# Substitutions in a minibinder against a bacterial cyclic nucleotide-binding domain protein

The target was a bacterial cyclic nucleotide-binding domain-containing protein. Its site was largely helical, with hydrophobic side chains bordered by charged and polar ones. All structures and binding effects described here were computed, not measured.

Target sequence: MAKIDVSSLSDCFLFNDLDKKEIDVVASLFYEKKLAAGKTVFVEQMPGESLYLIKSGRVKISKLIAEGDEKILVTLNPEDVFGEIAILDGAPRSATARVEDDAVLLSIKKSDFEKLCAAKPKIALTIMRNIITVFSSRIRENNDEYKEMLMWSLSESS

Starting binder: SIKEKLIKILEKIPLKSLEDFDEYYEEAKKEGATPMQIYIYALAYAAFKDDEEALEVVLKAVEKLN

Below, residues numbered up to 66 belong to the binder, and all higher numbers to the target. At the start, binder helix 3 lay against target L88, M128, I132, F135, M151 and L154, among others. Helix 4 ran alongside the stretch from R129 to R140, and helix 1 reached the target's C-terminal end. Each variant was made from the best design so far, called the parent.

## L43->H, F48->V, V62->S

In the parent, L43 rested against target F135 and I139, F48 against M151, and V62 against I132. Carrying these substitutions, the binder was predicted to bind like the parent, which was retained.

H43 contacted I132 and F135 and hydrogen-bonded to S136, V48 met L150, M151 and L154, and S62 lay against R129. The new contacts may have offset those given up.

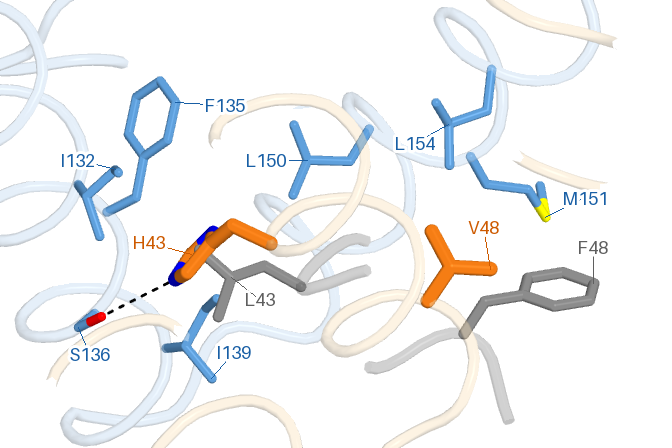
L43->H and F48->V near target F135, S136 and M151, with old side chains in gray, new ones in orange and target residues in blue. Dashes in these pictures mark polar contacts in a single prediction; only those that persist from model to model count as bonds in the text.

## I7->W, L65->E

I7 had only grazed target L154, while L65 leaned on R129. With both substitutions in place, predicted binding stayed level, and neither was kept. The variant could not be placed reliably on the target, so contacts offered no explanation.

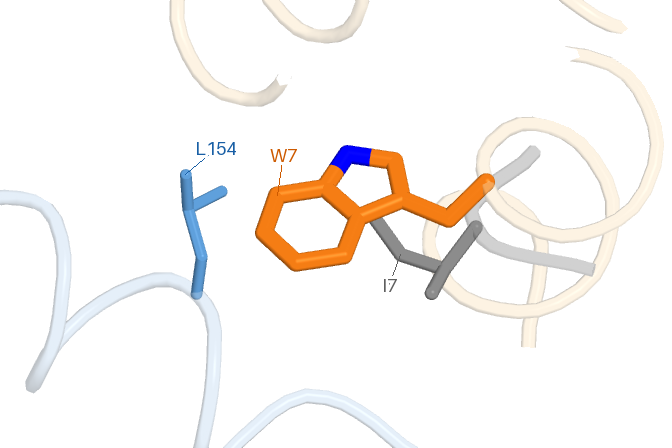
I7->W beside target L154.

## L43->E, F48->L

L43 had contacted target F135 and I139, and F48 had contacted M151. Computed binding after these substitutions was about unchanged, and the parent remained.

E43 lay against I132, and L48 reached both M151 and L154. Having accepted histidine and glutamate, position 43 seemed not to require leucine in this parent.

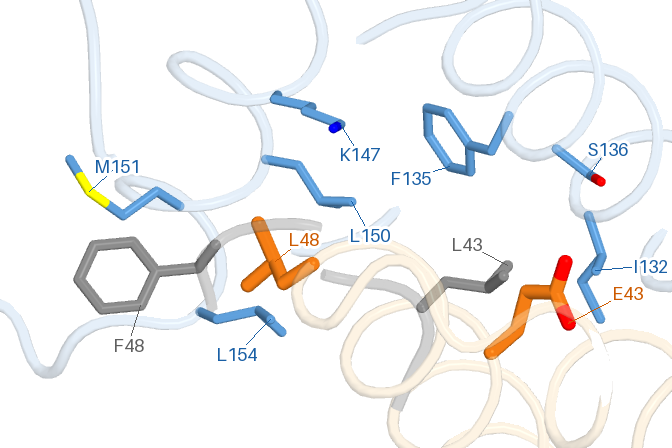
L43->E and F48->L near target I132, F135, M151 and L154.

## I7->L, D50->N, L55->V

I7 and the loop residue D50 had made glancing contact with target L154 and K147, respectively, while L55 sat on I139. This variant was expected to bind about as well as the parent and was set aside.

L7 settled onto L154 and N50 hydrogen-bonded to K147, but the shorter V55 left I139 and merely brushed S136. Gains and losses may have cancelled.

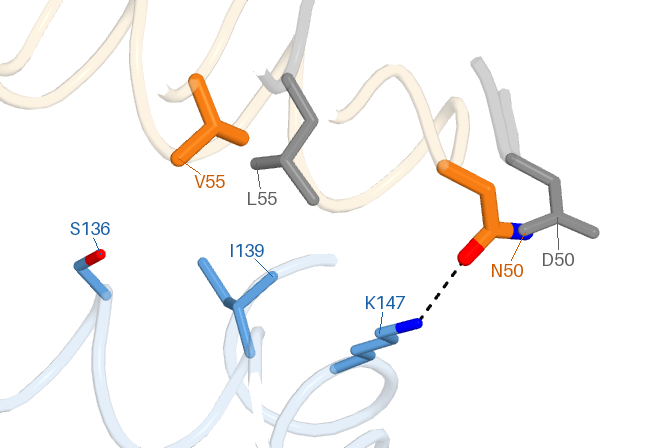
D50->N and L55->V with target S136, I139 and K147.

## L55->V, L59->D

On helix 4, L55 had covered target I139, and L59 had covered S136 and R140. With the pair replaced, modelled binding held level, leaving the parent unchanged.

Both new residues only skimmed S136 and R140, and L43 lost I139. The contacts did not explain why this thinner interface was tolerated.

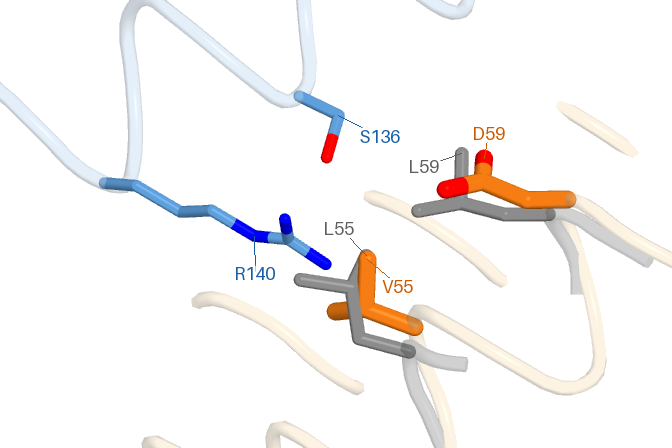
L59->D and L55->V near target S136 and R140, with the old binder superimposed on the new pose.

## E4->L, Q37->V, E63->H

E4 had touched target S157, Q37 had grazed L88 and D89, and E63 had formed a salt bridge with R140. Predicted binding after the substitutions was much the same, and they were not kept.

L4 had no consistent partner, V37 rested on L88, and H63 just reached R129. Either the salt bridge mattered little here or the added hydrophobic contact made up for it.

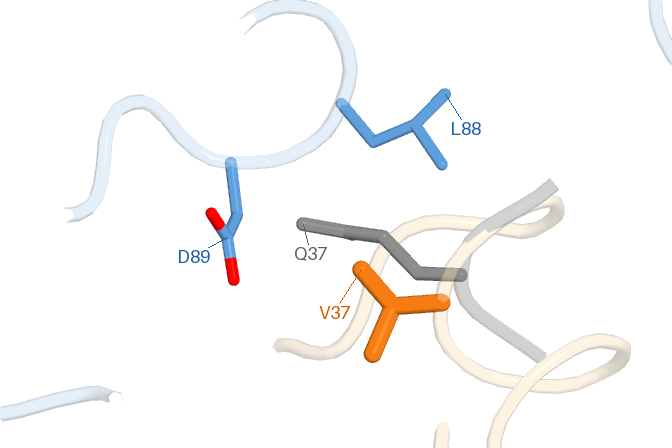
Q37->V beside target L88 and D89.

## P35->I, M36->L, F48->Y

On helix 3, P35 had lacked a stable target contact, M36 had nestled among L88, M128, I131 and I132, and F48 had met M151. Carrying these substitutions, the binder was predicted to bind better, and it became the parent.

I35 lightly touched L125 and M128, L36 kept methionine's partners, and Y48 spanned M151 and L154. Y41 also gained L88, although L43 lost I139. Broader hydrophobic coverage at both ends of the helix probably helped, but no substitution was tested alone.

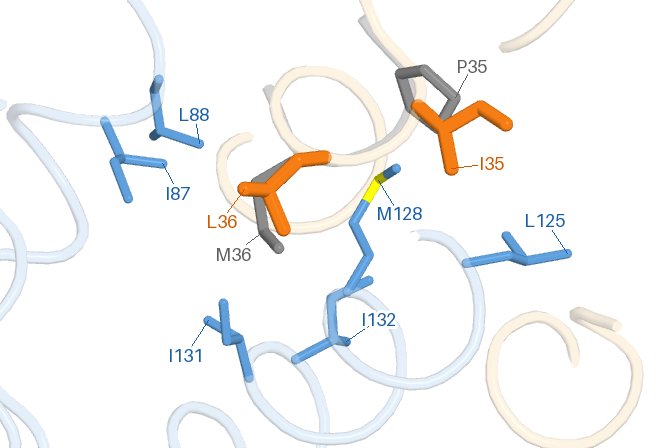
M36->L and P35->I among target L88, L125, M128, I131 and I132.

## E63->D, L65->Q

In this parent, E63 had no persistent target contact, and L65 lay against L125 and R129. With both substitutions in place, predicted binding rose, and both were carried forward.

D63 formed a salt bridge with R140, while Q65 stayed on R129. Elsewhere, L59 gained a backbone hydrogen bond to R140, I35 reached I132 and L43 regained I139, while losses included a salt bridge between D50 and K147. The shorter acid may have held helix 4 more favorably against R140.

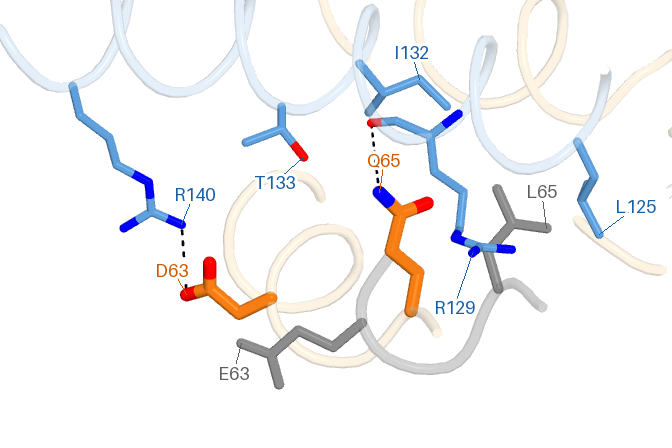
L65->Q and E63->D near target L125, R129 and R140.

## Y48->A, L59->V

Y48 had covered target M151 and L154, and L59 had lain against S136 and R140, with a backbone hydrogen bond to the latter. Computed binding after these substitutions was greatly reduced, and the parent was kept.

The binder shifted, with A48 retaining only M151 and V59 finding no regular partner. I35 also lost M128 and I132. Shrinking two side chains together likely removed support for the pose.

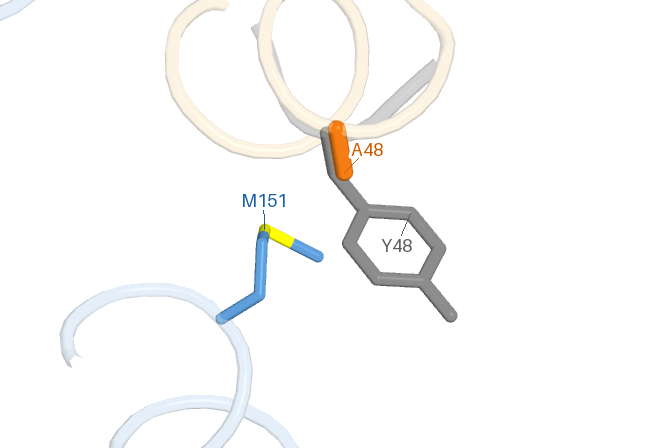
Y48->A beside target M151, with the old binder overlaid on the new pose.

## Y39->M, L59->N, Q65->Y

Y39 had rested on target I132, L59 on S136 and R140, and Q65 on R129. Carrying the substitutions, the binder was predicted to bind far worse than the parent and was dropped.

In an altered pose, M39 kept I132 and N59 hydrogen-bonded to S136, but Y65 made no lasting contact. The salt bridge from D63 to R140 also disappeared, so disengagement from that arginine may have contributed.

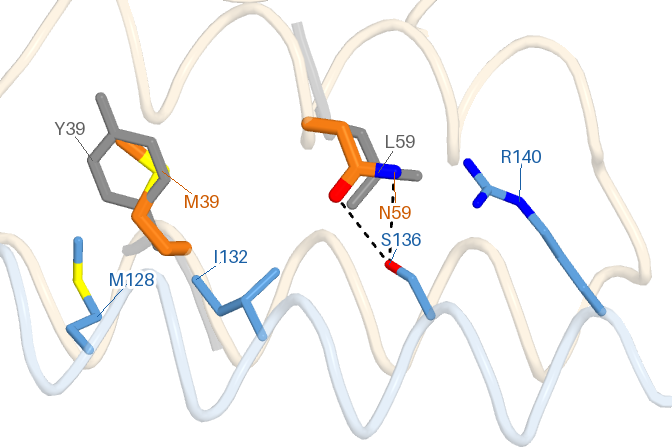
L59->N and Y39->M near target I132, S136 and R140, with the old binder aligned to the new pose.

## I40->M, Y41->F, Y45->G

I40 had contacted target L88 and F135. Y41 had touched L88 and L154 and hydrogen-bonded to D89, and Y45 had grazed L154. With these substitutions in place, modelled binding fell sharply, and the parent stood.

No dependable pose emerged. Phenylalanine lacks tyrosine's hydrogen-bonding hydroxyl, and glycine tends to destabilize helices, so either could have been costly.

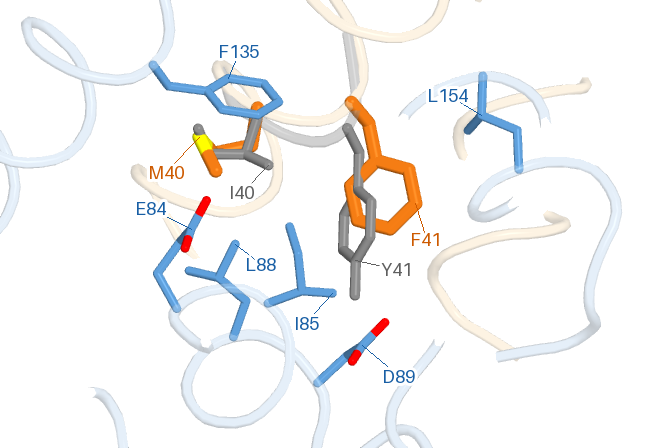
I40->M and Y41->F with target L88, D89, F135 and L154.

## I35->L, Q37->M

I35 had sat among target L125, M128 and I132, while Q37 touched L88 and hydrogen-bonded to its backbone. Predicted binding after the substitutions was much weaker, and neither was kept.

The binder moved, leaving L35 with only M128. M37 lay against L88 and D89 without the hydrogen bond. Side-chain shape at 35, the amide at 37, or both may have helped seat helix 3.

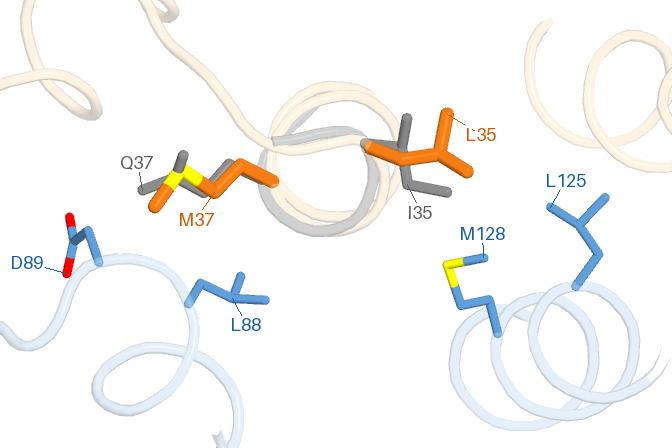
I35->L and Q37->M near target L88, D89, L125 and M128, with the old binder superimposed on the new pose.

## Y39->R, A47->R

Y39 had leaned on target I132, and A47 on K147. Carrying both arginines, the binder was expected to bind far worse than the parent and was discarded.

Its placement was uncertain. Plausibly, one positive charge was poorly suited to hydrophobic I132 and the other was repelled by K147.

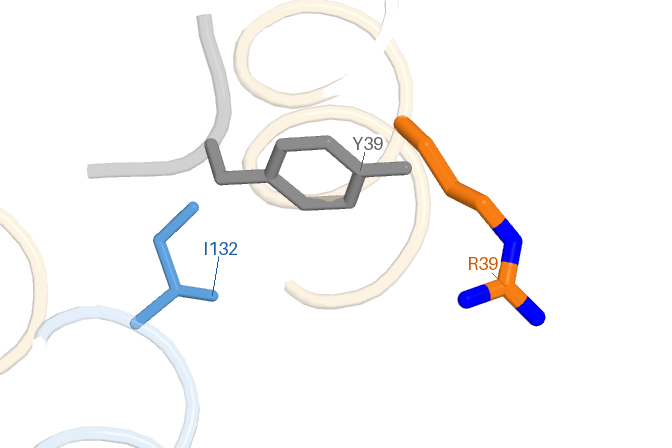
Y39->R beside target I132, with the variant overlaid on the parent's pose.

## Q37->E, Y48->E, L59->K

Q37 had hydrogen-bonded to the backbone of target L88, Y48 had covered M151 and L154, and L59 had engaged S136 and R140. With these charged residues in place, predicted binding dropped steeply, and the parent was retained.

There was no trustworthy pose to inspect. Possible causes included a lost hydrogen-bond donor at 37, an acid facing hydrophobic residues at 48, and a lysine near R140.

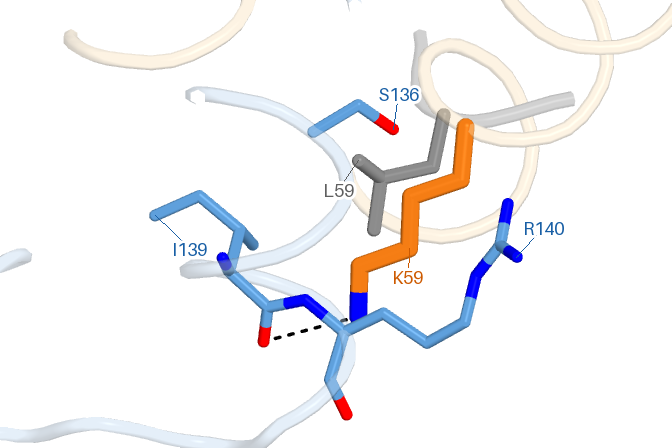
L59->K with target S136, I139 and R140.

## I40->M, A44->K, Q65->L

I40 had touched target L88 and F135, A44 had touched L154, and Q65 had touched R129. Computed binding after these substitutions improved, making this variant the parent.

M40 kept the same partners. K44 stretched along L150 and L154, hydrogen-bonded to S153 and formed a salt bridge with E84, while the restored L65 met R129 and I132. Lysine's long hydrocarbon stem and charged tip seemed to suit this mixed surface, though its share of the gain was not isolated.

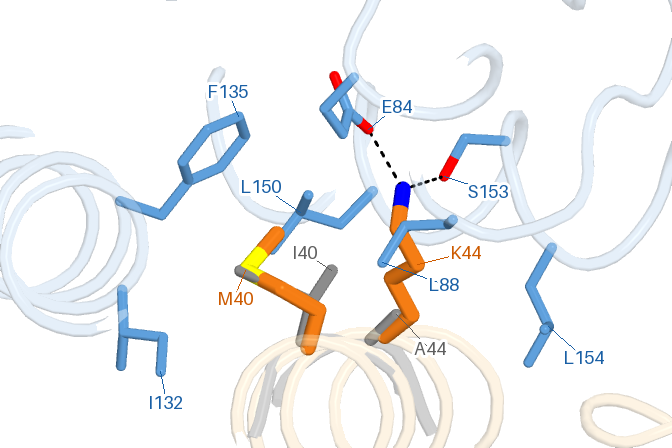
A44->K and I40->M among target E84, L88, F135, L150, S153 and L154.

## T34->I, L55->M

T34, in the loop before helix 3, had rested on target M128, and L55 on I139 and K147. Carrying both substitutions, the binder was predicted to bind better than the parent and replaced it.

I34 stayed on M128, and M55 contacted only I139. No new partner explained the gain, although isoleucine may have been a better hydrophobic match for M128 than threonine.

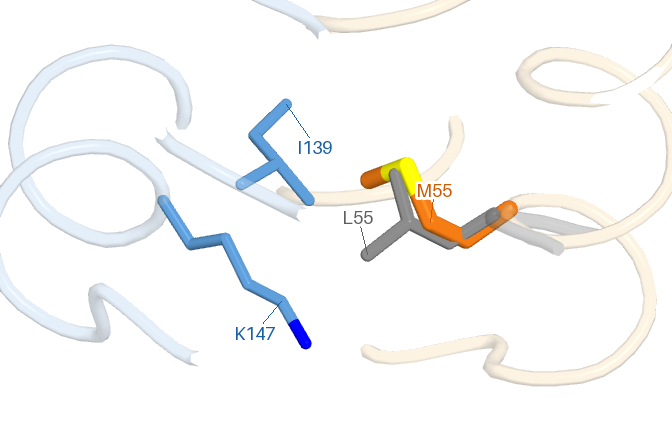
L55->M near target I139 and K147.

## I7->M, L18->P

In this parent, I7 sat against target L154, while L18 in helix 2 had no regular target contact. With the substitutions in place, modelled binding fell markedly, and neither was adopted.

Neither new residue held a target contact, and the binder shifted, separating I34 from M128, I35 from L125 and L36 from L88. Proline may have distorted helix 2, but an effect of M7 could not be excluded.

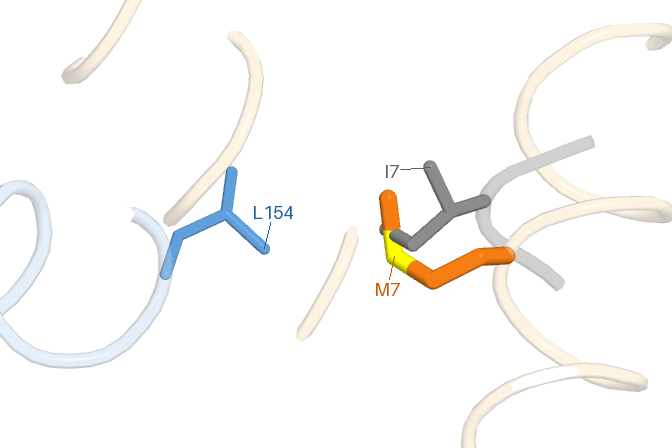
I7->M beside target L154.

## I7->M, Y45->R

Both I7 and Y45 had lain against target L154. Predicted binding after their replacement was greatly reduced, so the parent remained.

The pose could not be established. The substitutions may have disrupted the hydrophobic cluster that helices 1 and 3 formed around L154.

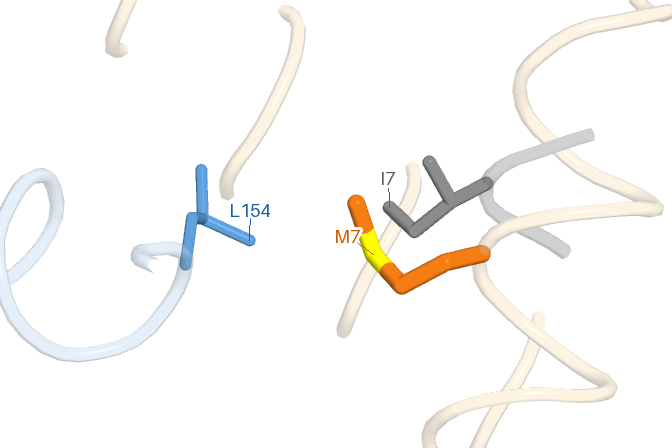
I7->M shown with target L154.

## I7->N, Y41->V, L59->Y

I7 had contacted target L154, and Y41 had met L88 and L154 while hydrogen-bonding to D89. L59 had lain along S136, I139 and R140. Carrying these substitutions, the binder was predicted to bind far worse and was not kept.

Without a reliable pose, the cause remained open. Polar asparagine and short valine could have weakened the cover over L154, valine could not replace the bond to D89, and tyrosine might have crowded position 59.

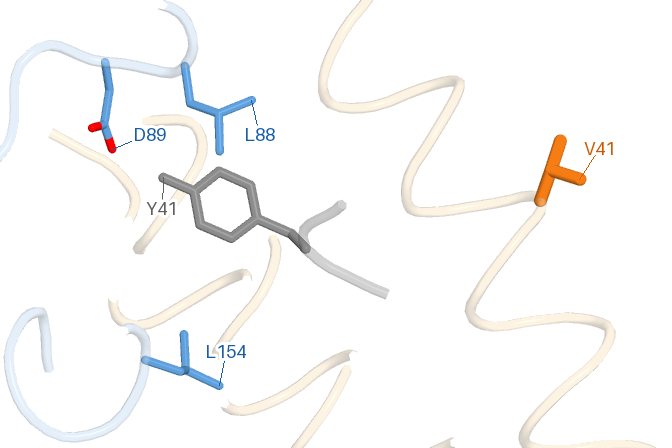
Y41->V near target L88, D89 and L154, with the variant superimposed on the parent's pose.

## The final design and what the predictions favored

The best design was the variant that introduced T34->I and L55->M. It also carried P35->I, M36->L, I40->M, A44->K, F48->Y and E63->D, and was predicted to bind far better than the starting binder, with a confidently modelled interface.

Final binder: SIKEKLIKILEKIPLKSLEDFDEYYEEAKKEGAIILQIYMYALKYAAYKDDEEAMEVVLKAVDKLN

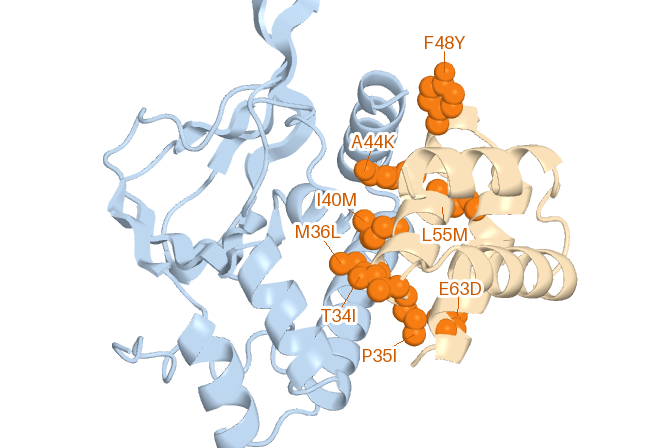
The final complex, with the target in pale blue, the binder in pale orange and side chains that differ from the start as orange spheres.

The predictions favored a broad hydrophobic face on helix 3 with polar contacts along its edges. Because substitutions came in groups, the preferences at single positions were inferred. Aliphatic side chains at binder positions 34 to 36, with Y39 and M40, suited the target patch formed by L88, L125, M128, I132 and F135. Beside it, Q37 and Y41 supplied hydrogen bonds to the L88 backbone and D89.

Around target L154, the favored arrangement was isoleucine at 7, tyrosines at 41, 45 and 48, and lysine at 44. In the final model, K44 touched I85, L150 and L154 and hydrogen-bonded to S153, without its earlier salt bridge to E84. On helix 4, hydrophobic M55, L59, V62 and L65 followed the target from R140 back to R129, while acidic D63 and E52 paired with R140 and K147.

The predictions disfavored combinations that put charges at 39, 45, 47 or 48, cut 48 down to alanine, replaced Y41, changed I35 and Q37 together, or introduced glycine or proline into a helix. Positions 7, 37 and 59 tolerated changes in the starting binder, yet every later variant that altered them was predicted to bind far worse. The replacements and their companions differed, so early tolerance was no guarantee that a position was free to vary.